User: The target is PqqD, a pyrroloquinoline quinone biosynthesis protein from Alphaproteobacteria.

Target sequence: MIGATSQPRLARGVRLQADRVRGGFNLLAPEHVLRVNASSVAILDLCDGQRSLDQIVDQLATNYAIDRDRIERDARALLDDLVARRMVEA

Starting nanobody: QVQLVESGGGVVQPGRSLRLSCAASGFTISTSFMGWYRQAPGKQRELVAYISGRDGTTRYADSVKGRFTISRDNSKNTMYLQMNSLKPEDTAVYYCARFDLWGDEPAYWGQGTQVTVSS

The two are predicted to dock like this:
């Protein structure tokens, strides 16, 4: 489970790419592809292995003027899922 | 209520420039995730660039990096795409889009503006 002090980053070989269909986004890994929405892209753009989850959530709340608790909930859910898929390391 | 209106397309010779505009109404672009996409004849729609959030985070497709610049004027609620050194392969209908962050709404698209690069 990702915690407030975790410093997430994309795993080696994983990258974001614009989806060619319907303007969505893909998270590309060596063995599979996962579709993600714009909120996921906004979160992952800040996952540099240096920012803590708490810092990521604070920055997103400022950037998008969205409730911090909502952002934290969604960021934890996304990042926990991607860690389980071995697409994010924390 | 949400409206996106593209303008600025046209027919130009290779090497020339165009500036596209996307006038937005019904929402505030400064805290939004906005992008330009294009669709060439017989091809799938592709991301050109996006600009997102108050800090203005941007990403560009590799094919346009160094030639195109996405920007916005928050006081006019308008997003722009400056397209320099245009090539025939840039010929496409260009769409602006808004993505609803932290919501279930699908992307909202403008009607598109045609850019044709030919001699």
């Amino acid at each position: 489970m990702i915690g407030a002090t975790s410093q997430p980053r994309l795993a080696r070989g994983v990258r974001l790419q614009a989806d060619r269909v319907r303007g969505g986004f893909n998270l590309l890994a060596p063995e599979h592809v996962l579709r993600v929405n714009a909120s996921s892209v906004a979160i992952l753009d800040l996952c540099d292995g240096q920012r803590s989850l708490d810092q990521i959530v604070d920055q997103l709340a400022t950037n998008y003027a969205i409730d911090r608790d909502r952002i934290e909930r969604d960021a934890r859910a996304l990042l926990d899922d991607l860690v389980a898929r071995r697409m994010v390391e924390a | 209520q949400v409206q996106l209106v593209e303008s600025g397309g046209g027919v130009v010779q290779p090497g020339r420039s165009l500036r596209l505009s996307c006038a937005a109404s019904g929402f505030t672009i400064s805290t939004s995730f906005m992008g330009w996409y294009r669709q060439a004849p017989g091809k799938q729609r592709e991301l050109v660039a996006y600009i997102s959030g108050r800090d203005g985070t941007t990403r560009y497709a590799d094919s346009v990096k160094g030639r195109f610049t996405i920007s916005r004027d928050n006081s006019k609620n308008t997003m722009y795409l400056q397209m320099n050194s245009l090539k025939p392969e840039d010929t496409a209908v260009y769409y602006c889009a808004r993505f609803d962050l932290w919501g279930d709404e699908p992307a909202y698209w403008g009607q598109g503006t045609q850019v044709t690069v030919s001699s």

Where does the nanobody sit?

Reply: It covers a helical surface that includes target A38, V41, D45 and Y64, along with neighbouring strands carrying F25 and R35. All structures and binding effects here come from computation rather than measurement. Numbering is sequential along each chain, with no antibody scheme.

User: Let's call the best design so far the parent sequence. The first trial is D104E, at a CDR3 residue with no stable target contact. Is it predicted to bind better, worse or the same?

Reply: Better, so it is kept. E104 forms a salt bridge and a backbone hydrogen bond with target R35 and touches N37. The longer side chain probably brings its charge within reach.

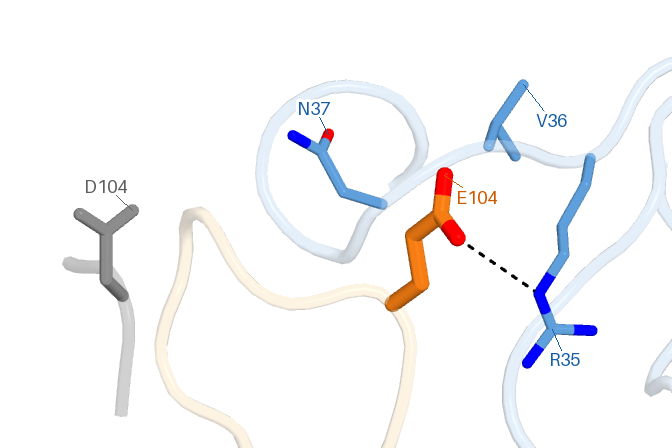
D104E beside target R35, V36 and N37, with the old side chain gray, the new one orange and target residues blue. Only one of the repeated predictions is pictured each time, with dashes for its possible hydrogen bonds; the text follows the consensus of the predictions, so the two can differ.

User: Binder F33 touches target F25, A38 and V41, binder T57 touches D45, and E104 pairs with R35. Is F33I+T57I+E104S expected to increase affinity?

Reply: No, a decrease is expected. I33 touches target A38 and Y64 but misses F25 and V41, I57 stays against D45, and S104 loses the salt bridge. Either loss could contribute.

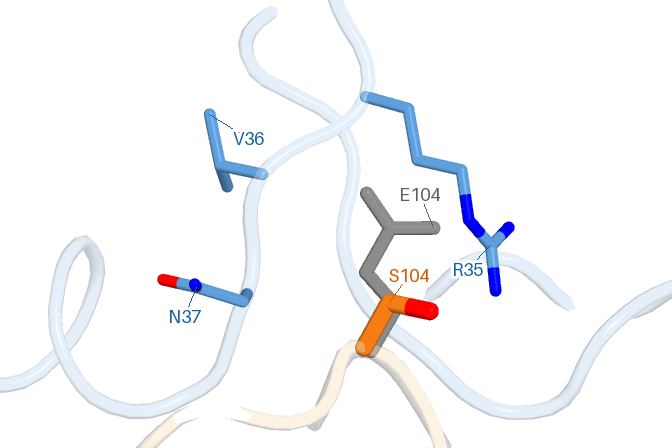
E104S with target R35, V36 and N37.

User: In CDR1, T31 rests against target N63 and Y64. How does T31I bind compared with the parent sequence?

Reply: Far more weakly, the prediction says. I31 only grazes those residues, binder D55 loses its backbone hydrogen bond to N63, and binder L101 leaves A38. The extra bulk may displace neighbouring loops in this sequence.

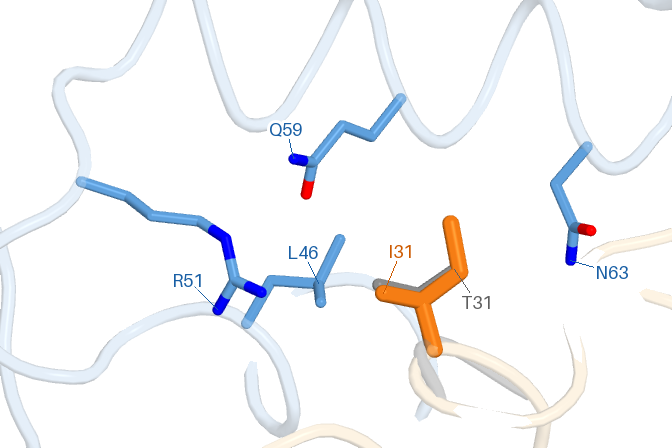
T31I with target L46, R51, Q59 and N63.

User: Binder G103 makes a backbone hydrogen bond with target A38. Should G103P be considered a downgrade?

Reply: Yes, a large predicted downgrade, with no reliable placement on the target. Proline lacks an amide hydrogen and restricts the backbone, which probably disrupts this pairing.

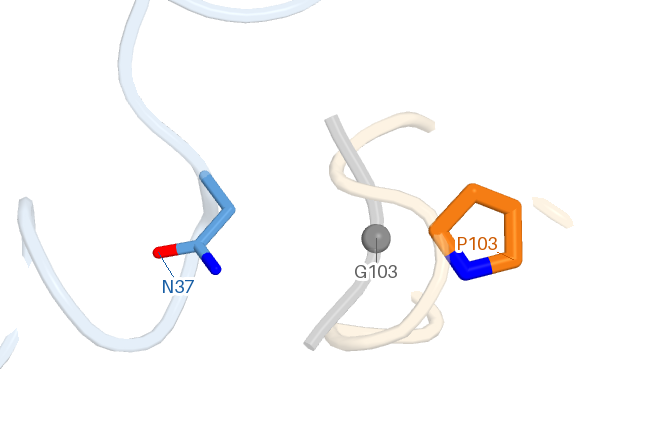
G103P overlaid on the parent sequence's pose, beside target N37.

User: Binder T31 touches target N63 and Y64, S52 hydrogen-bonds to Y64, and F99 contacts F25 and A38. Is T31I+S52A+F99W predicted to be better, worse or the same?

Reply: Better, and all three join D104E in the parent sequence. I31 lies against target Y64 and A65, A52 hardly reaches Y64, and W99 covers F25 and A38. Since T31I alone fares badly, context matters. Alanine may make room, or tryptophan may improve packing, but neither is tested separately.

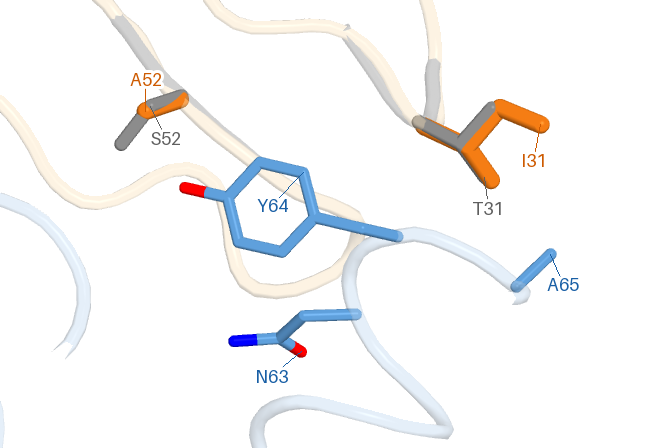
T31I+S52A with target N63, Y64 and A65.

User: T28 in CDR1 has no lasting target contact. Is T28P expected to raise affinity?

Reply: No, little change is expected, and T28 stays. Proline makes no lasting contact either, which probably explains the tolerance.

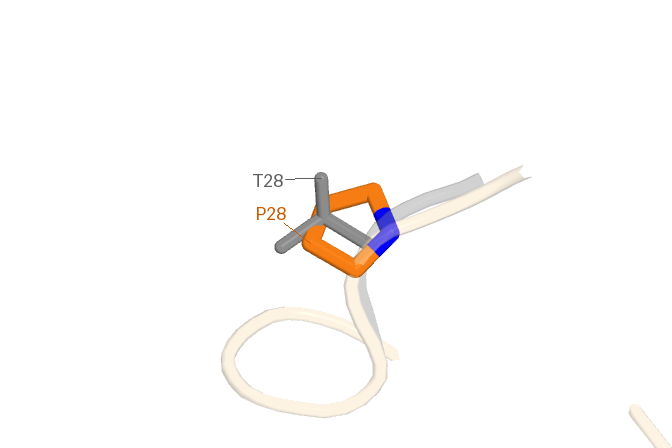
T28P, with no target residue near enough to draw.

User: Y50 in CDR2 lies against target F25 and V41 and hydrogen-bonds to D45. Describe how Y50F binds by comparison.

Reply: It is predicted to bind far more weakly, and its pose is uncertain. Only the hydroxyl is removed, suggesting that the bond to D45 is an important anchor.

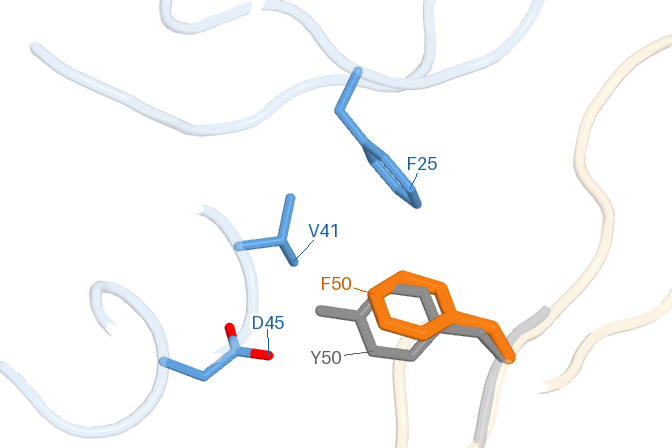
Y50F overlaid on the parent sequence's pose, with target F25, V41 and D45.

User: Binder I31 touches target Y64 and A65, F33 meets F25, A38, V41 and Y64, and E104 pairs with R35. Is I31V+F33H+E104R a downgrade?

Reply: Yes, a severe one is predicted, with no dependable pose. Arginine would put a positive charge beside R35, while the other mutations reduce hydrophobic surface. Their individual effects are unresolved.

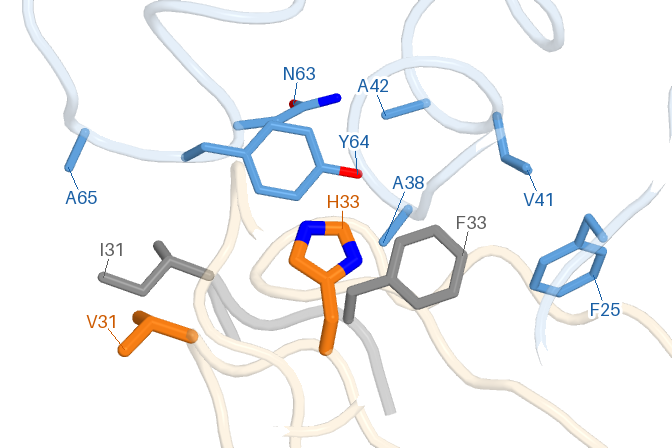
I31V+F33H with target residues including F25, A38, V41 and Y64.

User: G53 in CDR2 just brushes target N63 and Y64. Is G53W better, worse or the same?

Reply: Far worse in the prediction, which settles on no clear complex. There may be no room for a side chain, or the loop may need glycine's flexibility.

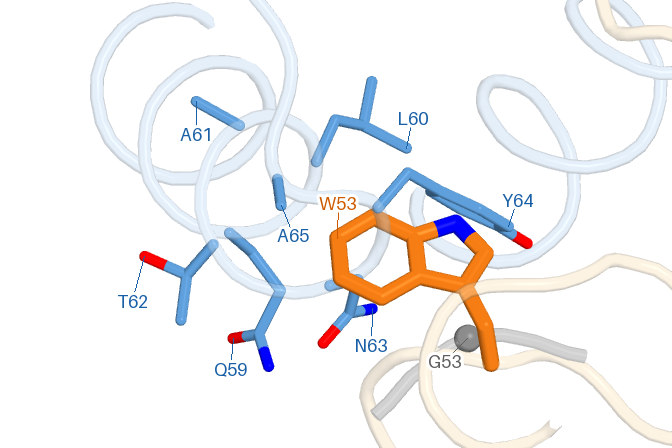
G53W overlaid on the parent sequence's pose, with target Q59 through A65.

User: W102 in CDR3 leans on target R70 and hydrogen-bonds to D74. Is W102Y expected to increase affinity?

Reply: No, a large decrease is expected. Y102 keeps both interactions and adds target S39, so its own contacts don't explain the drop. Elsewhere, binder I31 leaves A65, and binder D55 and L101 lose backbone bonds to N63 and A38, suggesting a wider shift.

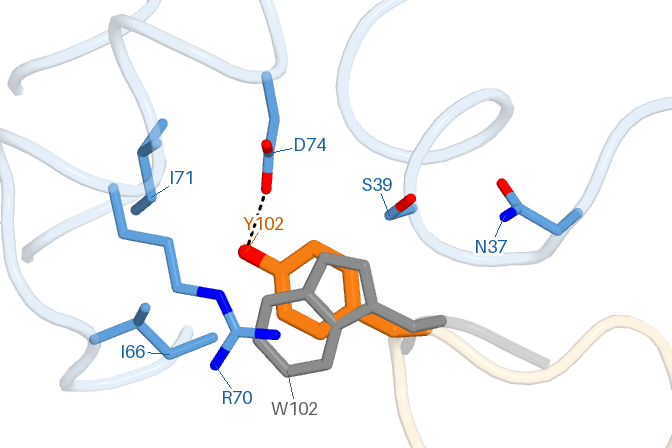
W102Y with target residues including S39, R70 and D74.

User: Binder Y50 hydrogen-bonds to target D45, and binder D55 to N63. L101 in CDR3 pairs with the backbone of target A38 and S39 and touches Y64 and I66. Would Y50S+D55K+L101D be a downgrade?

Reply: Yes, a major predicted downgrade, without a trustworthy pose. Losing tyrosine's ring and reach, reversing a charge and placing an acid among hydrophobic groups could each contribute.

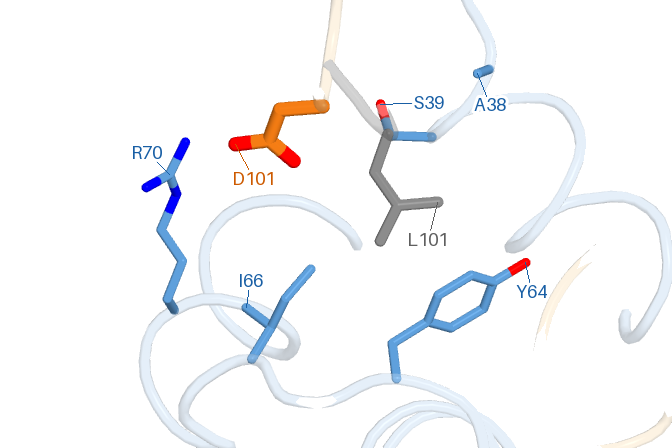
L101D with target A38, S39, Y64, I66 and R70.

User: L101T changes only that leucine, nestled against target A38, S39, Y64 and I66. Is predicted binding better, worse or the same?

Reply: Far worse. T101 merely skims I66 and loses the backbone bonds, despite some new contacts elsewhere. A shorter side chain that branches beside the backbone probably fits poorly, and its polarity may add to the cost.

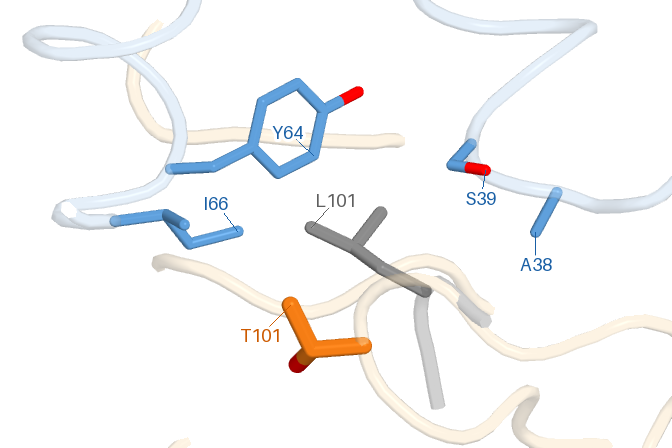
L101T with target A38, S39, Y64 and I66.

User: Back at binder G53, lightly touching target N63 and Y64, is G53D expected to improve affinity?

Reply: No, a steep decrease is expected, and no convincing pose emerges. With both aspartate and tryptophan disfavored, tight space or backbone geometry seems the likely constraint.

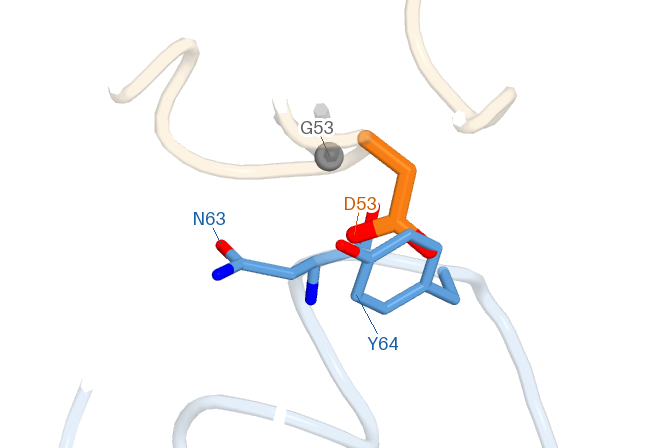
G53D overlaid on the parent sequence's pose, with target N63 and Y64.

User: How does L101V bind compared with the parent sequence, whose leucine contacts target A38, S39, Y64 and I66?

Reply: Much more weakly, as modelled. V101 still touches A38, S39 and Y64, but misses I66, and the backbone bonds from binder positions 101 and 103 disappear. Valine is shaped like threonine, so leucine's length and shape appear to matter beyond hydrophobicity.

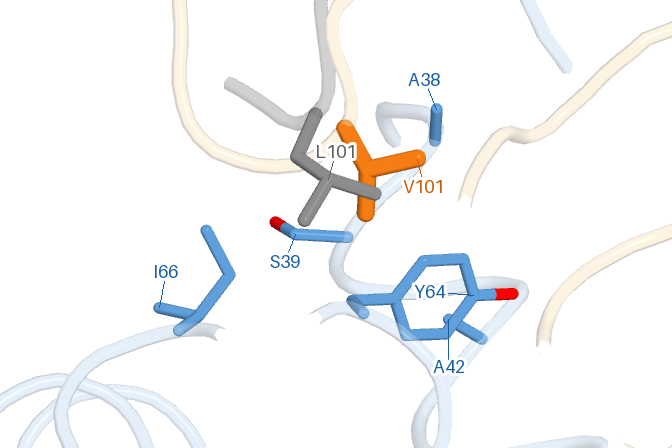
L101V with target A38, S39, A42, Y64 and I66.

User: E105 in CDR3 forms a salt bridge with target R35. Should E105L count as a downgrade?

Reply: No, it is a predicted upgrade and enters the parent sequence. L105 gives up the bridge and rests against target G23. Binder E104 still pairs with R35, so covering the exposed glycine may be worth more than a second acid.

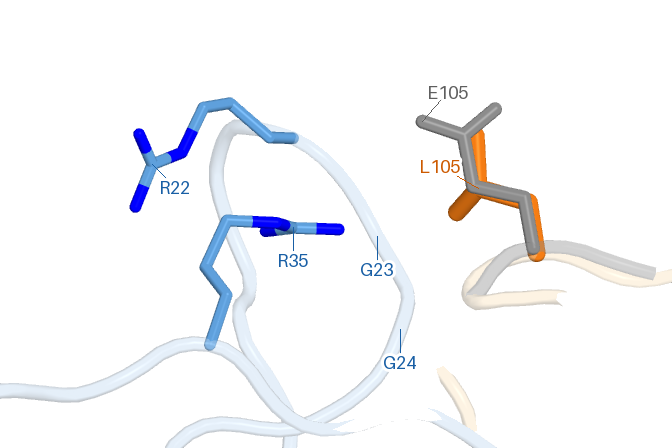
E105L with target R22, G23, G24 and R35.

User: T57 in CDR2 touches target D45. Is T57I alone better, worse or the same?

Reply: About the same by prediction, so T57 stays. I57 keeps that contact, and binder D55 gains a hydrogen bond to target Q59. Threonine's hydroxyl seems dispensable.

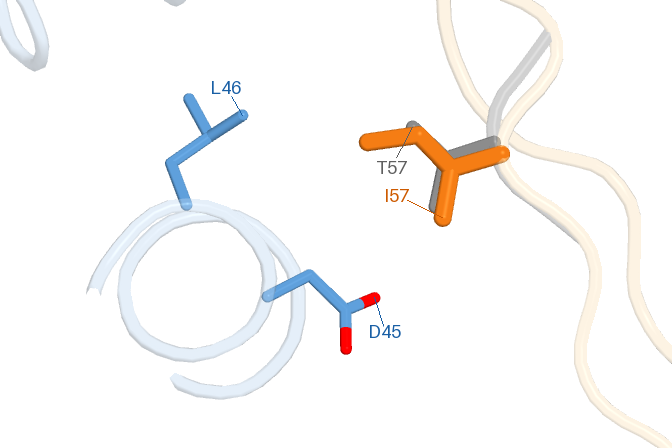
T57I with target D45 and L46.

User: Which design is best overall?

Reply: The one carrying T31I+S52A+F99W+D104E+E105L. It is predicted to bind far better than the start, with a confidently modelled interface.

Its sequence: QVQLVESGGGVVQPGRSLRLSCAASGFTISISFMGWYRQAPGKQRELVAYIAGRDGTTRYADSVKGRFTISRDNSKNTMYLQMNSLKPEDTAVYYCARWDLWGELPAYWGQGTQVTVSS

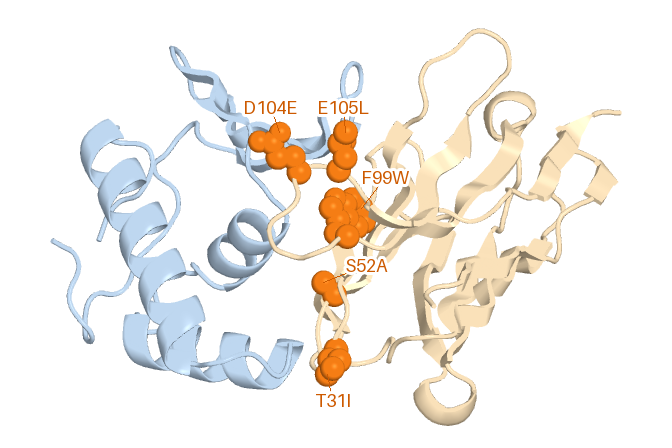
The whole final complex, with the target pale blue, the binder pale orange and side chains that differ from the start as orange spheres.

User: What does this target want from a binder?

Reply: The predictions favor aromatic binder residues F33, Y50 and W99 over the target's hydrophobic F25, A38 and V41 patch, with Y50's hydroxyl reaching D45. Near target Y64, they favor I31 when accompanied by A52 and W99. Binder R54 and D55 hydrogen-bond to target N63, and binder R59 pairs with D45, though none is tested alone.

In CDR3, they favor L101 and G103 for backbone pairing around target A38, tryptophan at 102 against R70 and D74, glutamate at 104 for R35, and leucine at 105 over G23. Binder positions 28 and 57 tolerate the mutations tried. The predictions argue against replacing G53, removing Y50's hydroxyl, shortening L101, or introducing tyrosine at 102 or proline at 103.